Researcher: The target is a DUF2187 domain-containing protein from Vagococcus coleopterorum: MTYMKPDDITIGSTYDCSSPILKESFYGIVEKVYDNAALLVLTEVDDIDKTRAEELNNRMIVPLNRFDRLIASAVVEEETKTEEDA

The starting minibinder is: NEDEEELKKIIENYSNEEVIKFLKRYAKKYFGMDFKEFGKLLARLLGYSPEDAEIVSEQIGPEFIKLLIEADRDKLLKILKELIKKYQ

The predicted pose of the binder on its target:
């Protein structure tokens, strides 16, 4: 699986991604999806990369072929009210 | 100083579309690049690989520049100033 397609990417879901911009992989929530890339809001960044991520305002466009795995699904997060309300 | 103030005024006061139009002309005039090449250069300066820079500049072109403007105008200005000094 060399890349994800736009239809495989869910806005609001969290993905494990990589990029040569950062030294380690990172997690990000998808804010917008394009044909071959997506805009992520970085949520988990290795300490070695935190300064670099802050320089990017914790927002980063990541090509879809750099998406590794789904970490948290927006479909599950649509039900997340039970966690906060409970 | 004057070049710095001119760039800052444009980047801060123009709409995203107007900044994109300005950068298109600016890239060609000062760097001999079309907009795709200029966007790719900016992506490379941000640390994207050559392949990733191609993707972000080609697939989202003007929106890539727009997102840079929204995310970090100060860093964009710094990159542009350094490019002007080094290339011209």

What does the site look like?

Modeller: On the target, I21, Y34, I61 and P63 offer nonpolar surface, alongside polar N36 and charged K32, R52 and R66. The binder meets them with helices 3 to 5 and a connecting loop. All structures and outcomes here come from computation, not experiment.

Researcher: Take the binder replacements L46->P, Y48->F and D52->Q. L46's backbone hydrogen-bonds to target R52, Y48 lies against target I21 and I61 and bonds to the latter's backbone, and D52 touches target P63 and salt-bridges to R66.

Modeller: This ranks lower than the start, which remains the working design. No reliable pose emerges. Proline may disturb helix 3, while the other changes remove a hydroxyl and a charge.

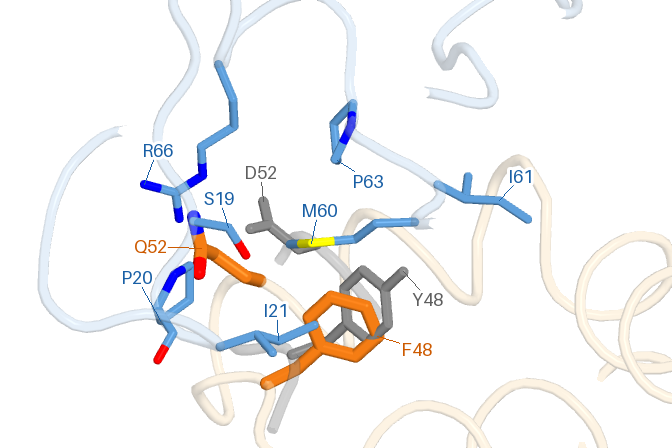
D52->Q and Y48->F overlaid on the earlier pose near target I21, I61 and R66, with old side chains gray, new ones orange and target residues blue. In every panel, a dashed line is a polar contact in that particular model; the description keeps to bonds found in a majority of the models.

Researcher: What about I55->F, E63->F and L67->W? I55 touches target N36 and P63, E63 pairs with target K32, and L67 meets target I61.

Modeller: The design ranks lower, with its placement uncertain. Three aromatics may crowd the interface, and phenylalanine cannot form a salt bridge.

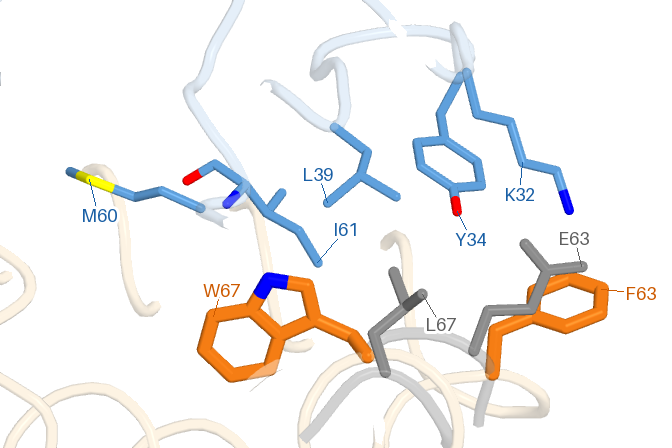
L67->W and E63->F overlaid on the earlier pose near target K32, Y34 and I61.

Researcher: And D52->E with K75->L? D52 pairs with target R66, while K75 only grazes target E55.

Modeller: It ranks lower and has no dependable pose. Glutamate keeps the charge, so its extra length or the lost lysine could matter.

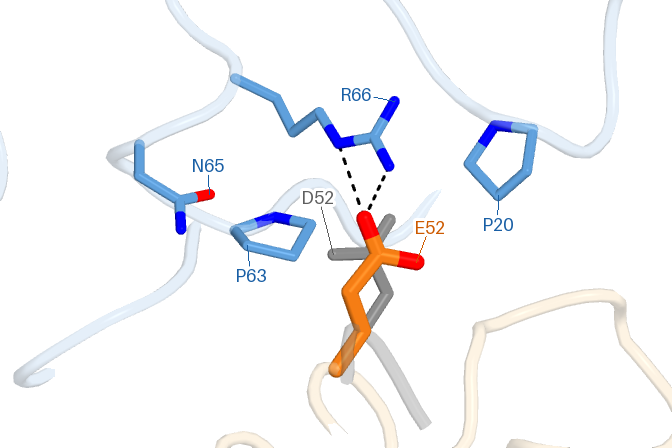
D52->E near target P63 and R66.

Researcher: Consider Y48->I and S49->W. Y48 contacts target I21 and I61, and S49 brushes target P20 and R66.

Modeller: That pair ranks lower, without a clear binding mode. Isoleucine lacks tyrosine's ring and hydroxyl, and tryptophan may be too bulky for the loop.

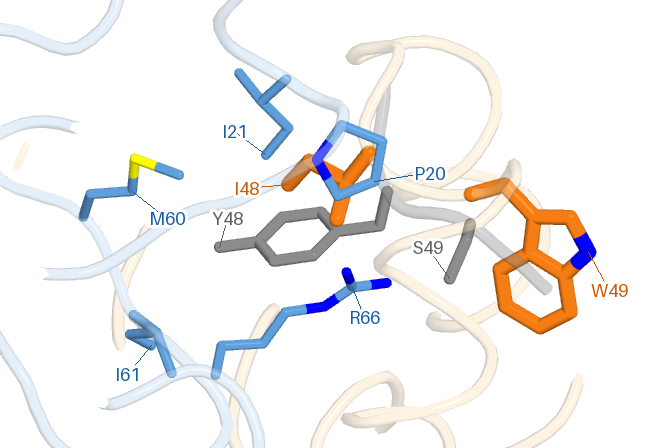
Y48->I and S49->W overlaid on the earlier pose near target P20, I21, I61 and R66.

Researcher: How do L45->I, L46->I and Q59->E fare? L45 has no persistent target contact, L46's backbone bonds to target R52, and Q59 touches and bonds to target N36.

Modeller: They rank higher, and all three enter the working design. The pose shifts. I45 still has no lasting contact, and I46 keeps the backbone bond. E59 adds a bond to the backbone of target N36, despite sitting near the like charge of target D35. That bond may help, but so may the isoleucines reshaping helix 3.

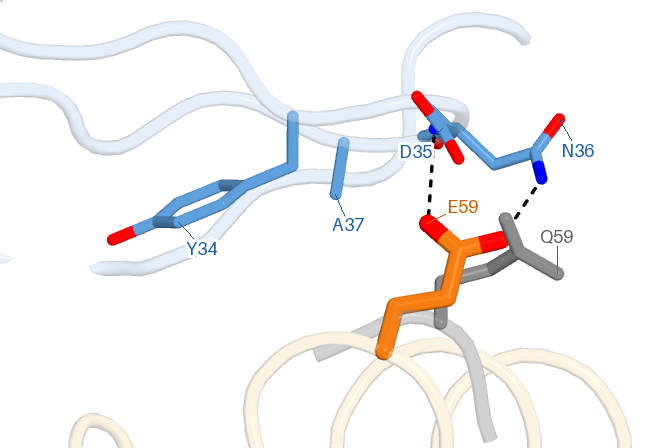
Q59->E near target D35 and N36.

Researcher: Now I46->L, E63->K and K78->E. I46's backbone bonds to target R52, E63 engages target K32 and Y34, and K78 has no regular partner.

Modeller: This ranks far lower, and the pose is unresolved. One plausible cause is putting a positive charge opposite target K32.

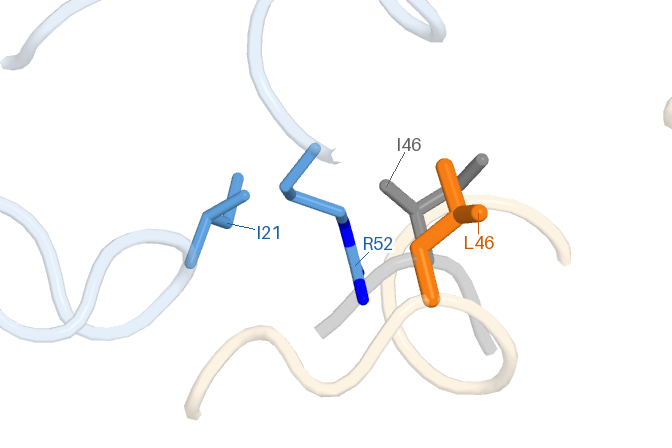
I46->L overlaid on the earlier pose near target I21 and R52.

Researcher: What of I60->L, L67->Y and K75->E? I60 rests on target Y34 and I61, and L67 on target L39 and I61. K75 pairs with target E55 but lies near positive R52.

Modeller: The combination ranks lower, with no trustworthy pose. Tyrosine may fit poorly in leucine's nonpolar spot, though the three effects cannot be separated.

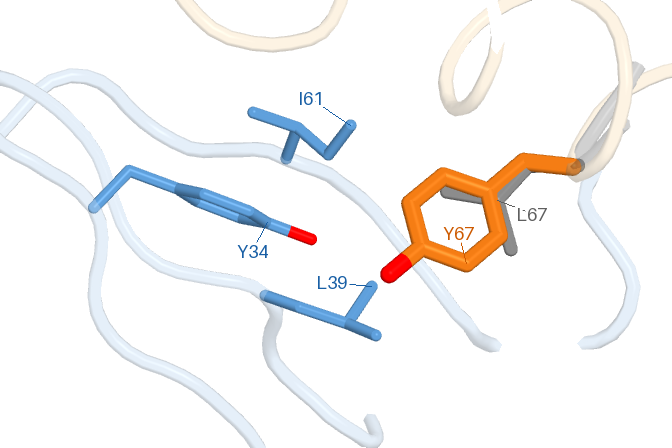
L67->Y overlaid on the earlier pose near target Y34, L39 and I61.

Researcher: Suppose S49->Y and I55->V. S49 skims target P20 and R66, and I55 sits against target N36 and P63.

Modeller: The result ranks far lower and cannot be placed reliably. Valine may leave a gap, or tyrosine may crowd the loop.

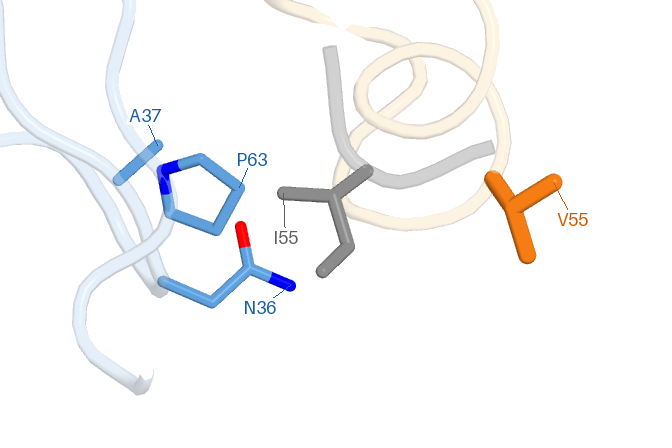
I55->V near target N36 and P63.

Researcher: Then S49->E, I60->F and K75->Y? S49 is marginal to the interface, I60 contacts target Y34 and I61, and K75 pairs with target E55.

Modeller: These rank far lower, leaving the pose in doubt. Perhaps a rigid ring at 60 does not fit between those target side chains.

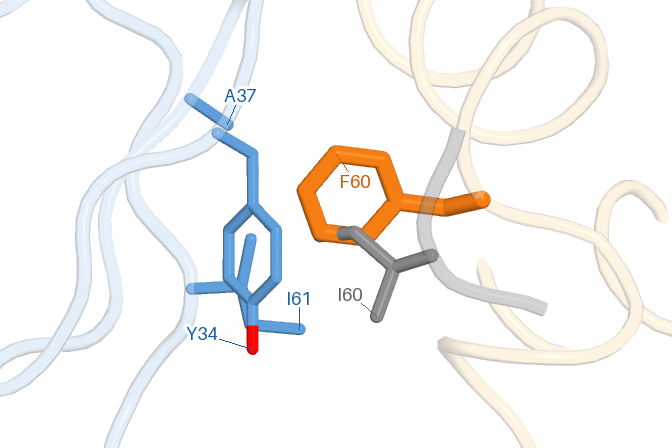
I60->F near target Y34, A37 and I61.

Researcher: Take E59->S, D72->Q and K75->E. E59 bonds to target N36 near D35, D72 has no stable contact, and K75 lies by target R52 and E55.

Modeller: This ranks higher and becomes the working design. S59 keeps the bond to the target's N36 backbone without a charge beside D35. Q72 reaches target L56 and bonds to the backbone of R59. E75 salt-bridges to target R52, though it sits near negative E55. Binder V56 also gains target P63, binder A71's backbone bonds to target N57, and binder L67 loses target L39. Charge relief and new contacts probably contribute, but K75->E also appeared in a lower-ranking design, so context matters.

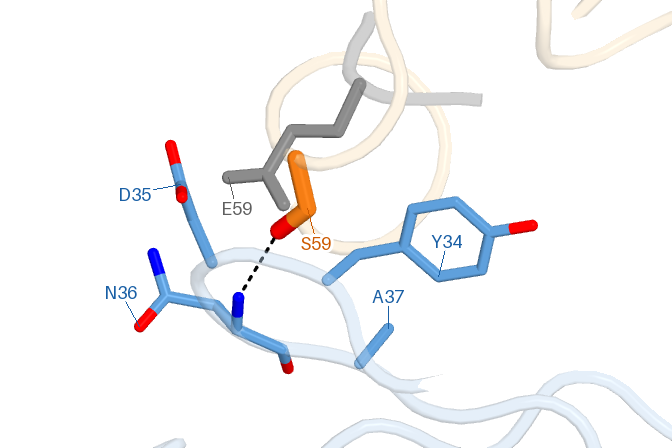
E59->S near target D35 and N36.

Researcher: What about Y48->I, L67->I and L68->M? Y48 contacts target I21 and I61, L67 now touches target Y34 and I61, and L68 has no consistent partner.

Modeller: The design ranks far lower, with no settled pose. Tyrosine's ring and hydroxyl are again missing, and altered packing in helix 5 may add to the cost.

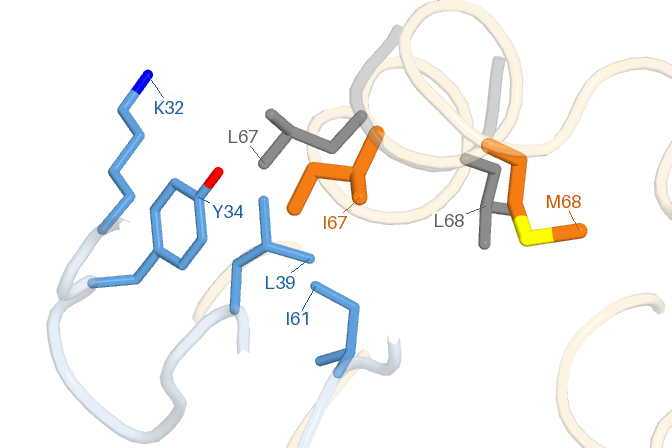
L67->I and L68->M near target Y34, L39 and I61.

Researcher: And G47->L with S59->E? G47 grazes target P20 and I21, and S59 bonds to target N36.

Modeller: Together they rank far lower, and the placement is unclear. The charge returns beside target D35, but an earlier working design tolerated it, so losing glycine's flexibility is also suspect.

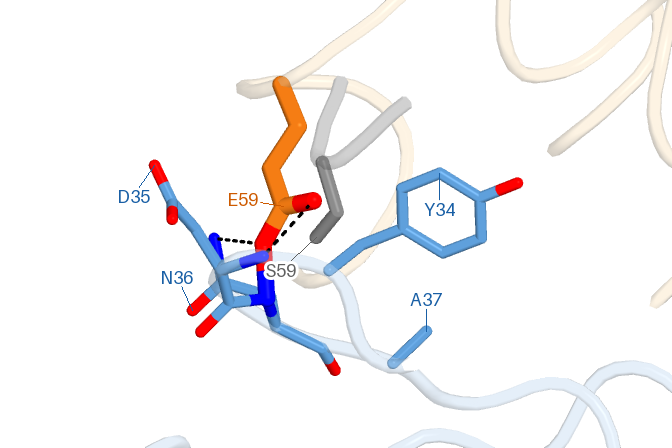
S59->E near target D35 and N36.

Researcher: Consider I46->L, G47->L and E70->R. I46's backbone bonds to target R52, G47 brushes target P20 and I21, and E70 has no lasting contact.

Modeller: This one ranks far lower and lacks a credible pose. The turn after helix 3 may need a backbone shape that glycine adopts most easily.

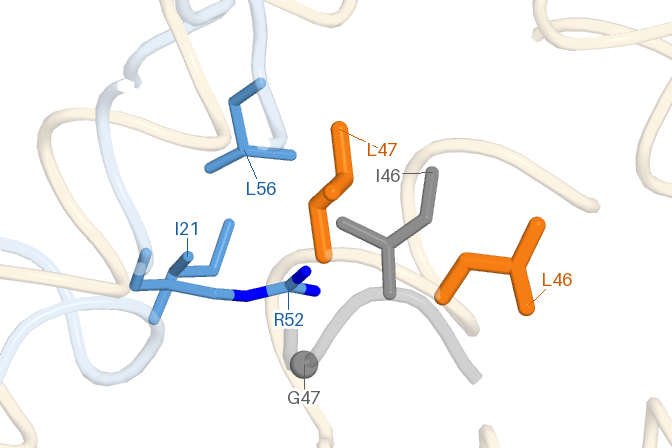
I46->L and G47->L overlaid on the earlier pose near target I21, R52 and L56.

Researcher: How about G47->I, Q72->H and K78->R? G47 skims target P20 and I21, Q72 engages target L56 and R59, and K78 lies near target R52.

Modeller: They rank far lower, with no firm pose. Isoleucine may strain the turn, histidine may miss glutamine's bond, and arginine retains the like charge near target R52.

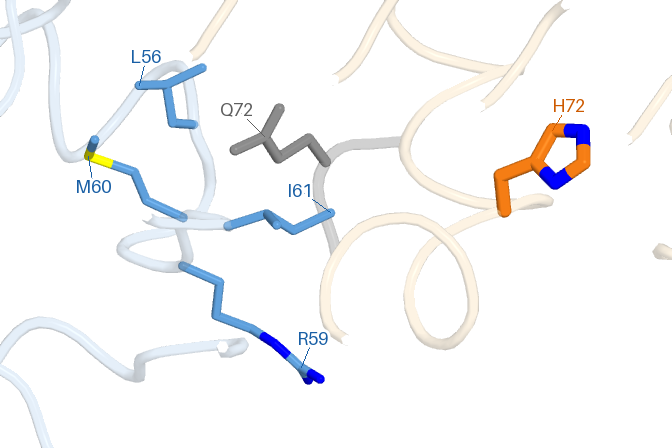
Q72->H overlaid on the earlier pose near target L56 and R59.

Researcher: Now I46->L, D52->N and Q72->N. I46's backbone bonds to target R52, D52 pairs with target R66, and Q72 bonds to target R59's backbone.

Modeller: That ranks far lower, and the pose is uncertain. Asparagine cannot supply the charge at 52 and may fall short at 72.

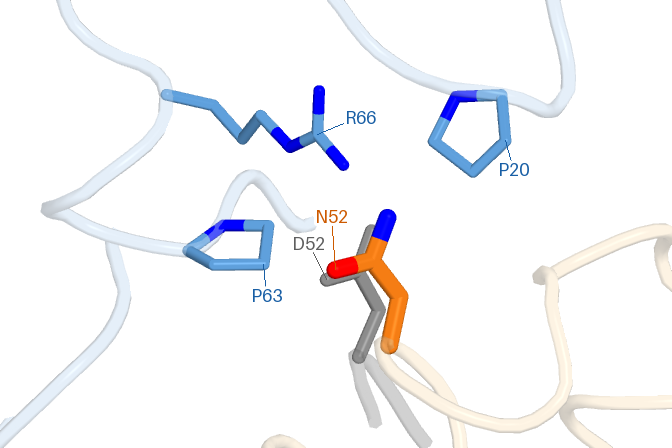
D52->N near target P63 and R66.

Researcher: What happens with G47->F, L67->D and Q72->W? G47 lightly touches target P20 and I21, L67 meets target Y34 and I61, and Q72 contacts target L56 and R59.

Modeller: The set ranks far lower, without a reliable placement. A charge against nonpolar surface is probably costly, as may be two large rings.

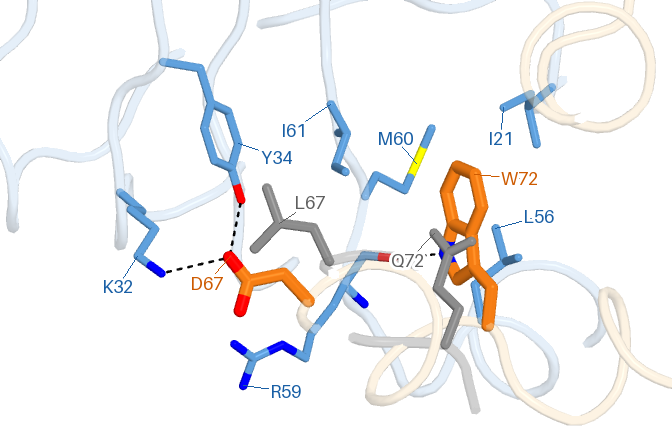
Q72->W and L67->D near target Y34, L56, R59 and I61.

Researcher: Take Y48->F, S59->Q and E75->K. Y48 bonds to target I61's backbone, S59 to target N36's, and E75 pairs with target R52.

Modeller: It ranks far lower, with the binding mode unresolved. Q59 and K75 were both in the start, but restoring them may undo later gains, and phenylalanine has no hydroxyl to offer.

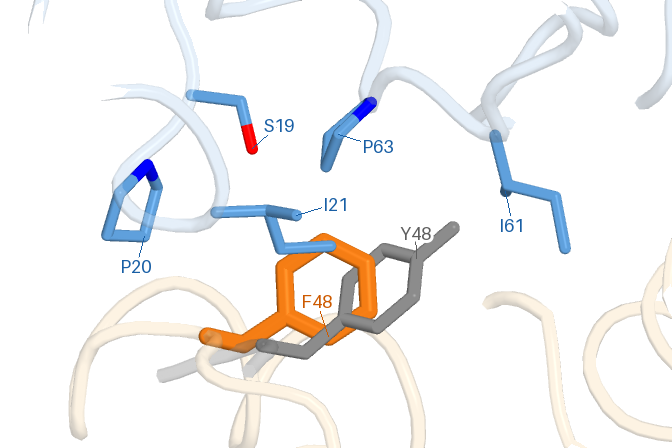
Y48->F near target I21, I61 and P63.

Researcher: And I46->W, D52->Y and L67->V? I46's backbone bonds to target R52, D52 engages target P63 and R66, and L67 touches target Y34 and I61.

Modeller: These rank far lower and give no dependable pose. Added bulk, the missing salt bridge and valine's shorter reach could each contribute.

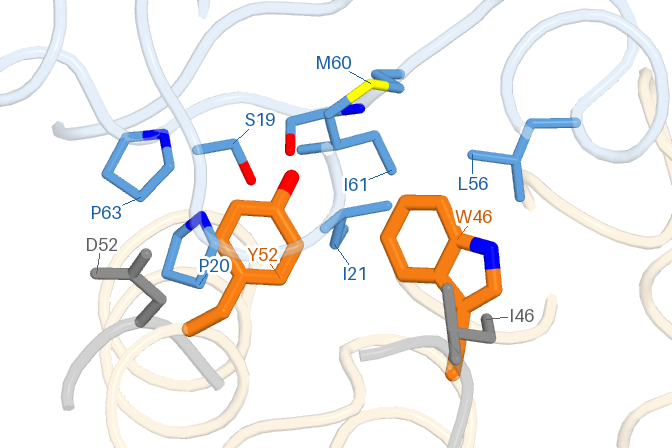
D52->Y and I46->W overlaid on the earlier pose near target I21, L56 and P63.

Researcher: What about I60->L and A71->F? I60 rests on target Y34 and I61. A71 touches target R59, and its backbone bonds to target N57.

Modeller: This ranks far higher, and both join the working design. Each keeps the same partners, so the contacts alone do not explain the gain. The ring may cover more of target R59's long side chain, and leucine may fit helix 4 better. Neither is isolated, and I60->L also occurred in a lower-ranking design.

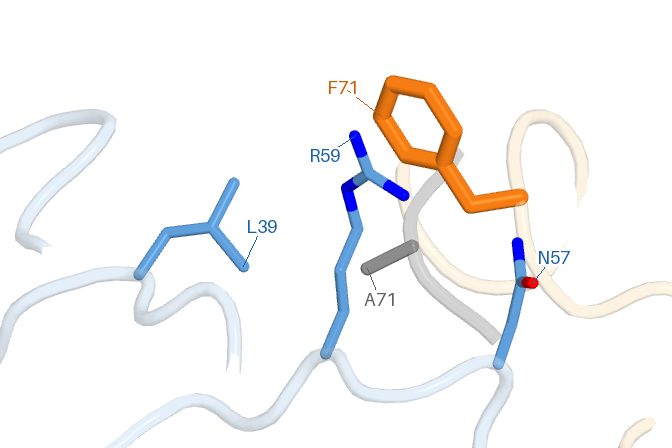
A71->F near target L39, N57 and R59.

Researcher: Which design is best overall?

Modeller: That one, which ranks far higher than the start and has a confidently predicted interface. It carries L45->I, L46->I, Q59->S, I60->L, A71->F, D72->Q and K75->E: NEDEEELKKIIENYSNEEVIKFLKRYAKKYFGMDFKEFGKLLARIIGYSPEDAEIVSESLGPEFIKLLIEFQRDELLKILKELIKKYQ

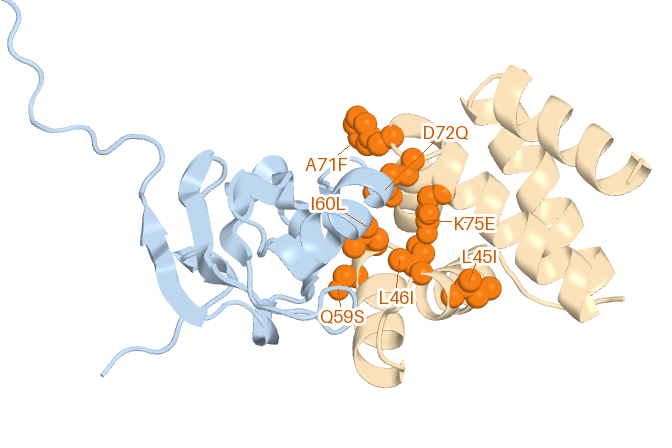
The final complex, with the target pale blue, the binder pale orange and side chains that differ from the start as orange spheres.

Researcher: So what does this target want from a binder?

Modeller: The predictions favor a nonpolar centre, with binder Y48, V56, L60, F64 and L67 around target I61, I46 against I21, I55 against P63, and F71 against R59. Around it, they favor binder acids facing target bases: D52 with R66, E63 with K32, and E75 with R52. Hydrogen bonds to the target's backbone come from tyrosine at 48, a small neutral serine at 59 and glutamine at 72.

They disfavor replacing binder G47 or Y48, losing the acids at 52 or 63, putting large rings at 49, 55 or 60, and changing L67. Since replacements always come in groups, these preferences for individual positions remain inferences.